# Reshaping a minibinder for a DUF4325 protein

A tryptophan sat on one of the target's helices, surrounded in the starting model by hydrophobic side chains from both helices of a 69-residue minibinder. The target was a DUF4325 domain-containing protein from Cyanophyceae, or possibly one domain of it. All structures and binding outcomes here were computed, not measured.

Target: MNVNVLTSSPAKSSDNNSIAIVIQEAIGKSRGLWEHEGQKIYDLMAPAFKSGKKVILSFEGLENITWSFVTKSVGQLYQWFPEEEIEAKLTLADIPPDQVEFIEEVVETKKAYLQDPEQFKKPMSDEELERLRQKNPGNPWLEMAGIFKDDPLFDDMLAYIEEYRRELDAELEEYDRQLDAEAEGK

Starting binder: NLFFPFFPFSNSPEYQIFLYMAQWIVERFQEKNGGGEISEEEEEKLVKILQSLVELFEKETGSPLFFFR

The predicted pose of the binder on its target:
Amino acid sequence: MNVNVLTSSPAKSSDNNSIAIVIQEAIGKSRGLWEHEGQKIYDLMAPAFKSGKKVILSFEGLENITWSFVTKSVGQLYQWFPEEEIEAKLTLADIPPDQVEFIEEVVETKKAYLQDPEQFKKPMSDEELERLRQKNPGNPWLEMAGIFKDDPLFDDMLAYIEEYRRELDAELEEYDRQLDAEAEGK
Amino acid sequence: NLFFPFFPFSNSPEYQIFLYMAQWIVERFQEKNGGGEISEEEEEKLVKILQSLVELFEKETGSPLFFFR
Repeated sequence: MNVNVLTSSPAKSSDNNSIAIVIQEAIGKSRGLWEHEGQKIYDLMAPAFKSGKKVILSFEGLENITWSFVTKSVGQLYQWFPEEEIEAKLTLADIPPDQVEFIEEVVETKKAYLQDPEQFKKPMSDEELERLRQKNPGNPWLEMAGIFKDDPLFDDMLAYIEEYRRELDAELEEYDRQLDAEAEGK
Repeated sequence: NLFFPFFPFSNSPEYQIFLYMAQWIVERFQEKNGGGEISEEEEEKLVKILQSLVELFEKETGSPLFFFR
């Protein structure tokens, strides 16, 4: 990713003829999840770029962001503006540390898609999934997907995921206790 | 939509199955809400479920999944 990424607040000046967009304030919530939320951010940035302004896009306070959100906000710029202009005018600020690599991956994937869309595959169809399930009986992922495909009750599906998560958490807690005991017993 | 038509692609069946299940979960949440906007309370529940699915994927495959952060 060749856009400017700031880990600390820069000095801002009216001399830069810039605008600041705080995502959390613009969308009114702490999670950027949906395409329409990403589009809302893009719709704020694009007019500023067209008028020759710099944009500081702040990720401050965001708890979660999705692939769709980042693609439709930052990624969409690469569809309509030259990369050189984006690099000169866009600054991504206040990114939570665990989101930096994610944002970079989304942007680089969007750029690769624009260069060669034919390399990107569609999601698996129901028919392809069923063939894979029949060829691989007993595979936990394929059996789980089959439960979803067979139209289980929504609450039953949620209970399945919650129970499996509880079992996983209990296994991780037991493993951590074993590691602590081994360290003490050398 | 939470998904986009050009997700980072792998020939791995595990990636494809994850995308299928995650899309199904999102669609069920939207149906439960009458096809309209999902409330912030329901969004929090959805995020927790999807995070659990990501964690299951990462444990099962040993590979990080860049779905959301």

Each trial made several substitutions in the incumbent, the best design so far.

## Trial 1: F18M, L46F, F68Y

F18M, L46F and F68Y were predicted to be strongly deleterious. The binder's Phe18, Leu46 and Phe68 had rested against target Trp141, Trp34 and Asn64/Thr66, respectively. The variant could not be placed reliably, leaving the cause unclear.

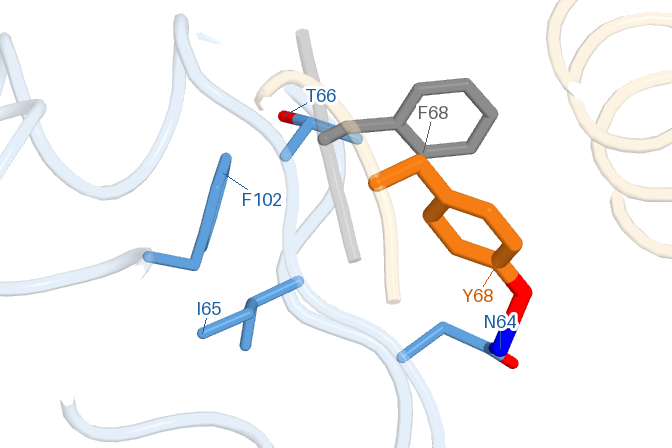
F68Y near target Asn64, Thr66 and Phe102, with the old side chain gray, the new one orange and target residues blue. Each close-up shows one of several predicted models, with close polar atoms joined by dashes; the description keeps to bonds found in a majority of the models.

## Trial 2: F4Y, I17F, Y20I

F4Y, I17F and Y20I were predicted to be neutral, so the incumbent stayed. As the binder shifted, its Tyr4 reached target Ser68 and Thr71, while its Phe17 lost isoleucine's contacts with target Trp141 and Leu142. Binder Ile20 traded a hydrogen bond to target Asp126 for contact with Leu132. Gains and losses may have cancelled.

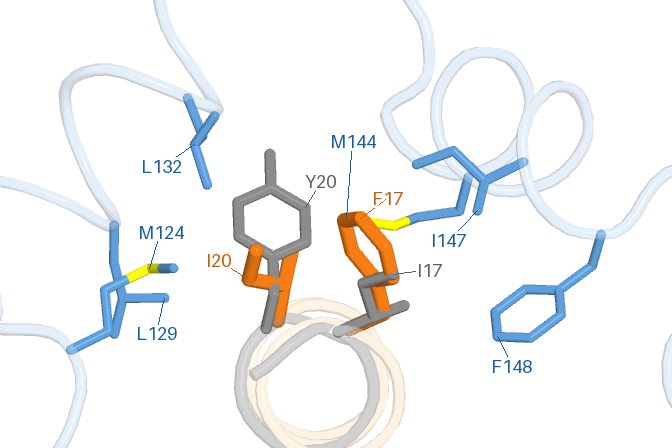
I17F and Y20I near target Met124, Leu129 and Leu132, with the old binder laid onto the new pose.

## Trial 3: F18V, F57Y, R69H

F18V, F57Y and R69H came out far behind in the prediction. Both binder phenylalanines had leaned on target Trp141, and binder Arg69 had lain along target Gln99 and Phe102. No dependable arrangement emerged, perhaps because both aromatic contacts were disturbed at once.

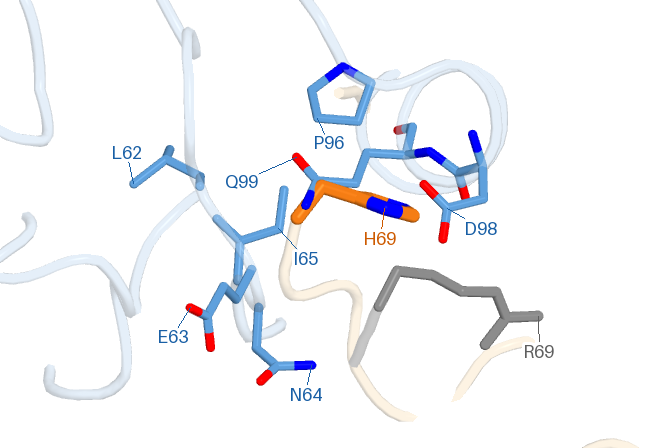
R69H near target Ile65, Asp98 and Gln99, with the variant laid onto the earlier pose.

## Trial 4: L2H, S52H, F57D

L2H, S52H and F57D were predicted to impair binding severely. Binder Leu2 had covered target Leu33 and Trp34, and binder Ser52 had hydrogen-bonded to target Arg165. Replacing binder Phe57 with a charge beside target Trp141 was plausibly costly, but the model was too uncertain to tell.

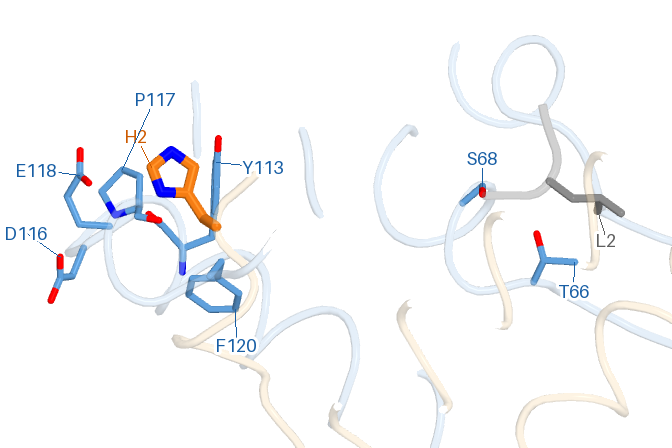
L2H near target Thr66 and Ser68, with the variant laid onto the earlier pose.

## Trial 5: L2M, E44D, F68L

L2M, E44D and F68L were predicted to improve binding greatly, and this variant became the incumbent. Binder Met2 kept leucine's contacts with target Leu33, Trp34 and Thr66. Binder Asp44 formed a salt bridge with target Arg31, which the longer glutamate had only grazed, while binder Leu68 sat more loosely than phenylalanine. The new charge pair was a plausible contributor, though never tested alone.

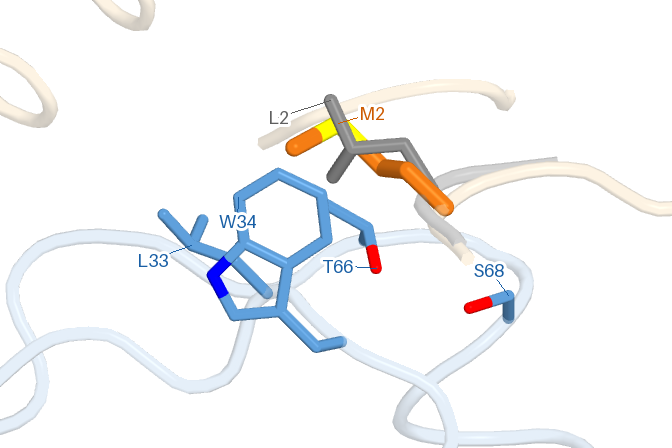
L2M beside target Leu33, Trp34, Thr66 and Ser68.

## Trial 6: M2N, I17M, L68Y

M2N, I17M and L68Y fell far behind in the prediction. The binder moved, and its polar Asn2 left the target's Leu33/Trp34 patch to hydrogen-bond with Glu35. Binder Met17 gained target Trp141 and Ala145, while binder Tyr68 only brushed target Phe102. Losing methionine's hydrophobic contacts at position 2 may have outweighed the gains.

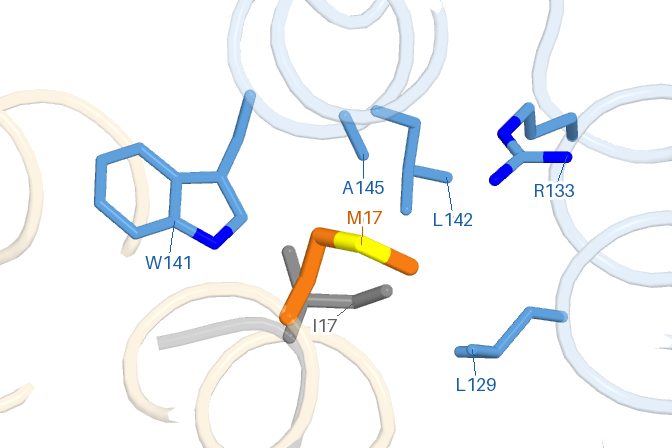
I17M near target Trp141, Leu142 and Ala145.

## Trial 7: F4N, E14Q, F67W

For F4N, E14Q and F67W, the prediction was strongly deleterious. Binder positions 4 and 14 made little contact before or after. Binder Trp67, however, lost the backbone hydrogen bond that phenylalanine had made with the target's own Trp67, suggesting that the larger ring disturbed the pairing of the chains.

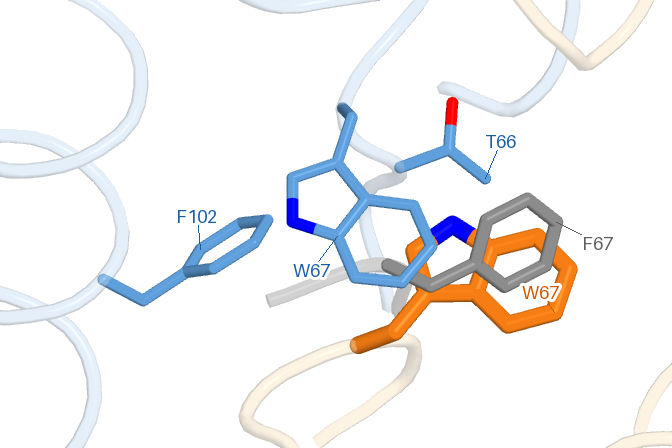
F67W beside target Thr66, Trp67 and Phe102.

## Trial 8: I25A, F29I, R69H

I25A, F29I and R69H were predicted to impair binding badly, and no trustworthy complex formed. Binder Ile25 had touched target Ile161, binder Phe29 had lacked a steady partner, and binder Arg69 had paired its backbone with target Ile65. This was histidine's second poor showing at position 69, again in company.

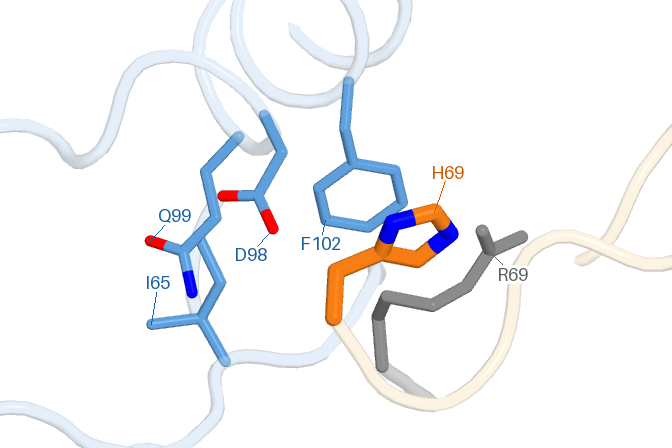
R69H near target Ile65, Gln99 and Phe102.

## Trial 9: E43Y, F66R, R69M

E43Y, F66R and R69M trailed far behind in the prediction, with the binder's placement unresolved. Binder Glu43 had formed a salt bridge with target Lys29, which tyrosine could not replace. Binder Phe66 had nestled against target Trp67 and Phe102, probably an awkward setting for a charge.

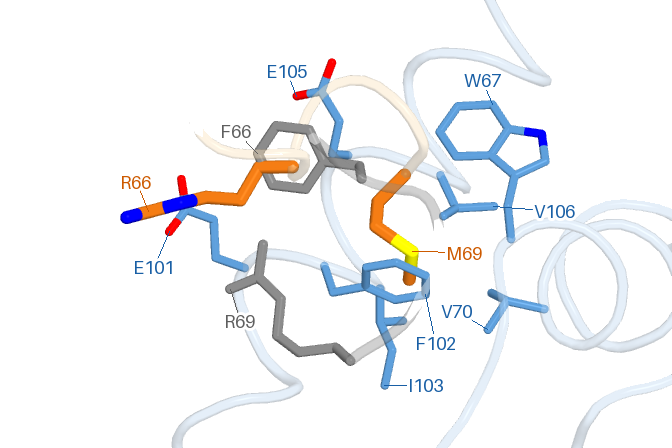
R69M and F66R near target Trp67, Phe102 and Glu105, with the variant laid onto the earlier pose.

## Trial 10: W24M, R28D, F66A

W24M, R28D and F66A were predicted to be deleterious. Binder Met24 and Asp28 both reached target Phe154, where their predecessors had made no steady contact in the incumbent. Binder Ala66 kept target Phe102 but lost Trp67, Glu101 and Glu105, so the missing ring was a likely cost.

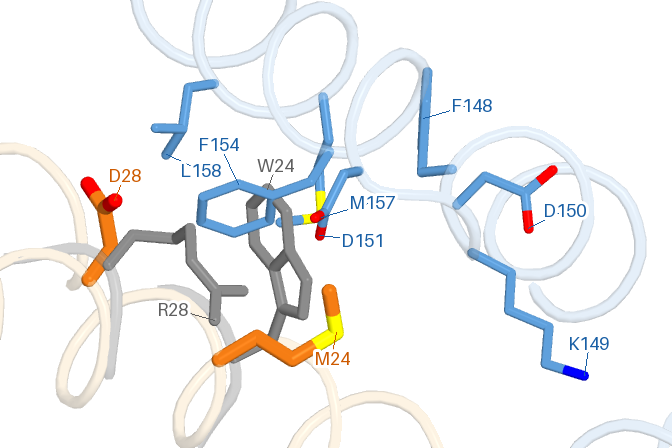
W24M and R28D near target Phe148, Asp151 and Phe154.

## Trial 11: E14K, M21R, L68S

E14K, M21R and L68S were predicted to impair binding sharply. Binder Glu14 and Leu68 had made little contact, but binder Met21 had lain against target Trp141 and Met144. Arginine may have suited that greasy surface poorly, although no reliable model confirmed this.

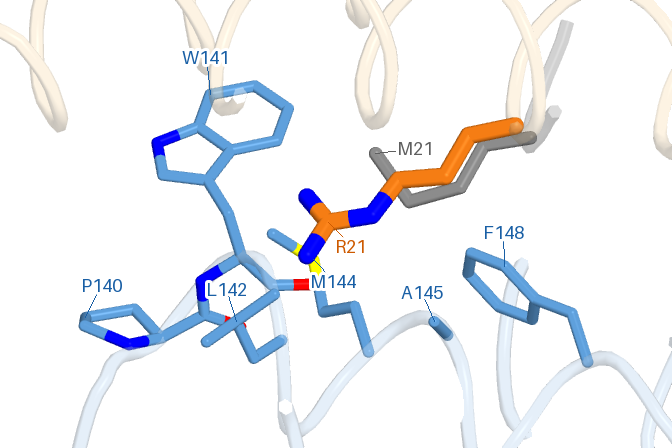
M21R near target Trp141, Met144 and Phe148, with the variant laid onto the earlier pose.

## Trial 12: P5D, P8T, I17A

P5D, P8T and I17A were predicted to be beneficial, giving a new incumbent. Binder Asp5, replacing a largely idle proline, gained a salt bridge to target Lys110 and a backbone hydrogen bond with Trp67. Binder Thr8 gave up target Trp67, Thr109 and Phe120 to pair its backbone with Lys121. Binder Ala17 touched target Trp141, which isoleucine had stopped doing. Proline lacks a backbone NH, so replacing it may have freed the loop to hydrogen-bond.

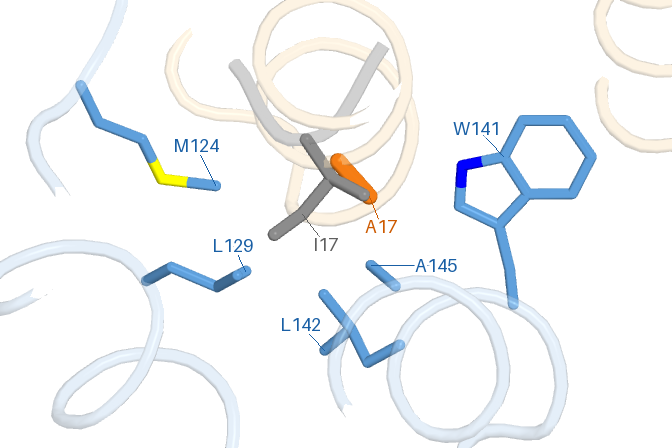
I17A near target Trp141, Leu142 and Ala145.

## Trial 13: F18H, Y20F, F66L

F18H, Y20F and F66L came out behind in the prediction. In a displaced binder, His18 lost target Trp141, Phe20 lacked the hydroxyl that had bonded to target Asp126, and Leu66 lost target Glu101. Because that hydroxyl had also vanished in neutral trial 2, its loss alone was a doubtful explanation.

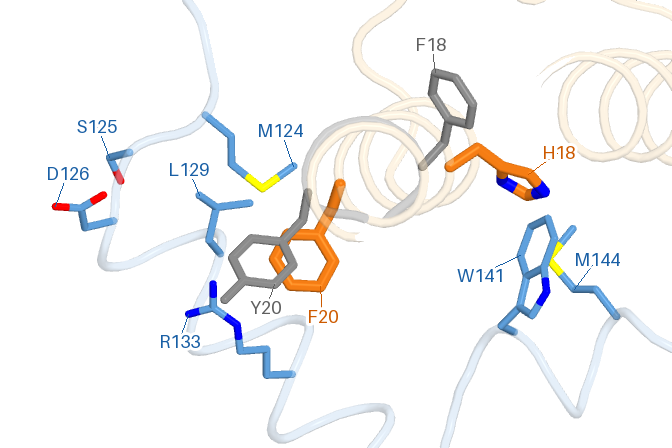
Y20F and F18H near target Asp126, Leu129 and Trp141.

## Trial 14: F4L, V47I, L68Q

F4L, V47I and L68Q were predicted to be highly deleterious. Binder Ile47 kept valine's partners, but binder Leu4 lost target Glu35, Ser68, Thr71 and Lys72, and binder Gln68 lost target Asn64. The binder's Asn1 and Asp5 also shed backbone hydrogen bonds, suggesting that its N-terminal loop had loosened.

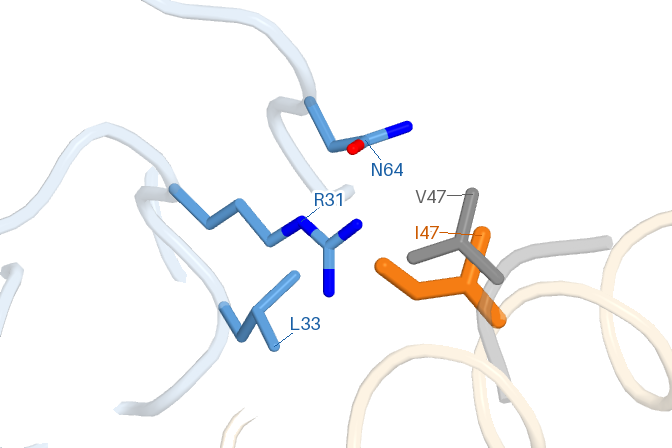
V47I beside target Arg31, Leu33 and Asn64.

## Trial 15: E14W, F29Y, E60M

The prediction had E14W, F29Y and E60M impairing binding. Binder Trp14 and Met60 both touched target Pro140, but gave up the glutamates' hydrogen bonds to target Asn139, Trp141 and Tyr164. Binder Tyr29 slipped almost clear of target Phe154. Added hydrophobic contact apparently did not repay those losses.

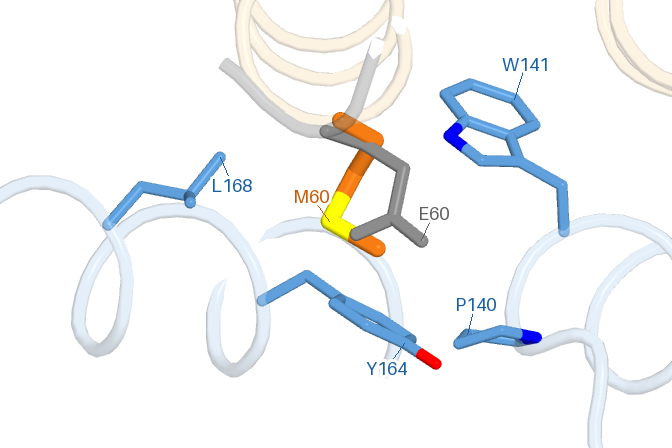
E60M near target Pro140, Tyr164 and Leu168.

## What this target wants

The best design came from trial 12. It carried L2M, P5D, P8T, I17A, E44D and F68L, and was predicted to bind far better than the starting design.

Final binder: NMFFDFFTFSNSPEYQAFLYMAQWIVERFQEKNGGGEISEEEEDKLVKILQSLVELFEKETGSPLFFLR

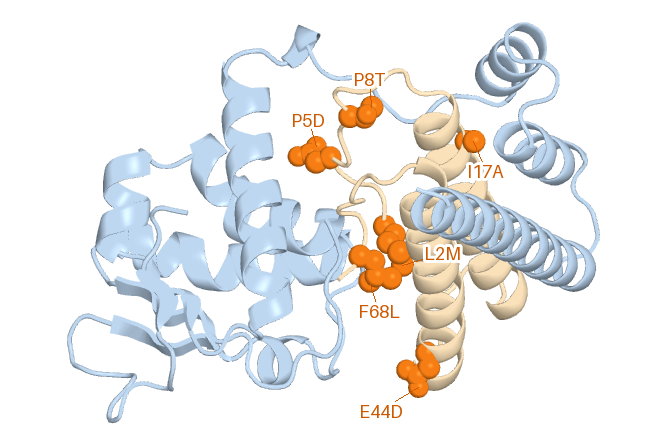
The final complex, with the target pale blue, the binder pale orange and side chains that differ from the start as orange spheres.

Since no substitution was tested alone, these preferences remained inferences. The predictions favored hydrophobic cover for both target tryptophan patches: binder Ala17, Phe18, Met21 and Phe57 around Trp141, and binder Met2 and Leu46 against Trp34. They also favored an aromatic ring at binder position 4 and Phe66 beside target Trp67 and Phe102.

Among polar contacts, the favored design paired binder Asp5, Glu43 and Asp44 with target Lys110, Lys29 and Arg31, respectively, and kept the hydrogen bonds of binder Glu14 and Glu60. Backbone bonds from binder Thr8, Phe67 and Arg69 held its loops against the target.

The predictions argued against polar or charged side chains at binder positions 2, 21, 57 and 68, against extra bulk at 67, and against replacing Phe18, Phe66 or Arg69.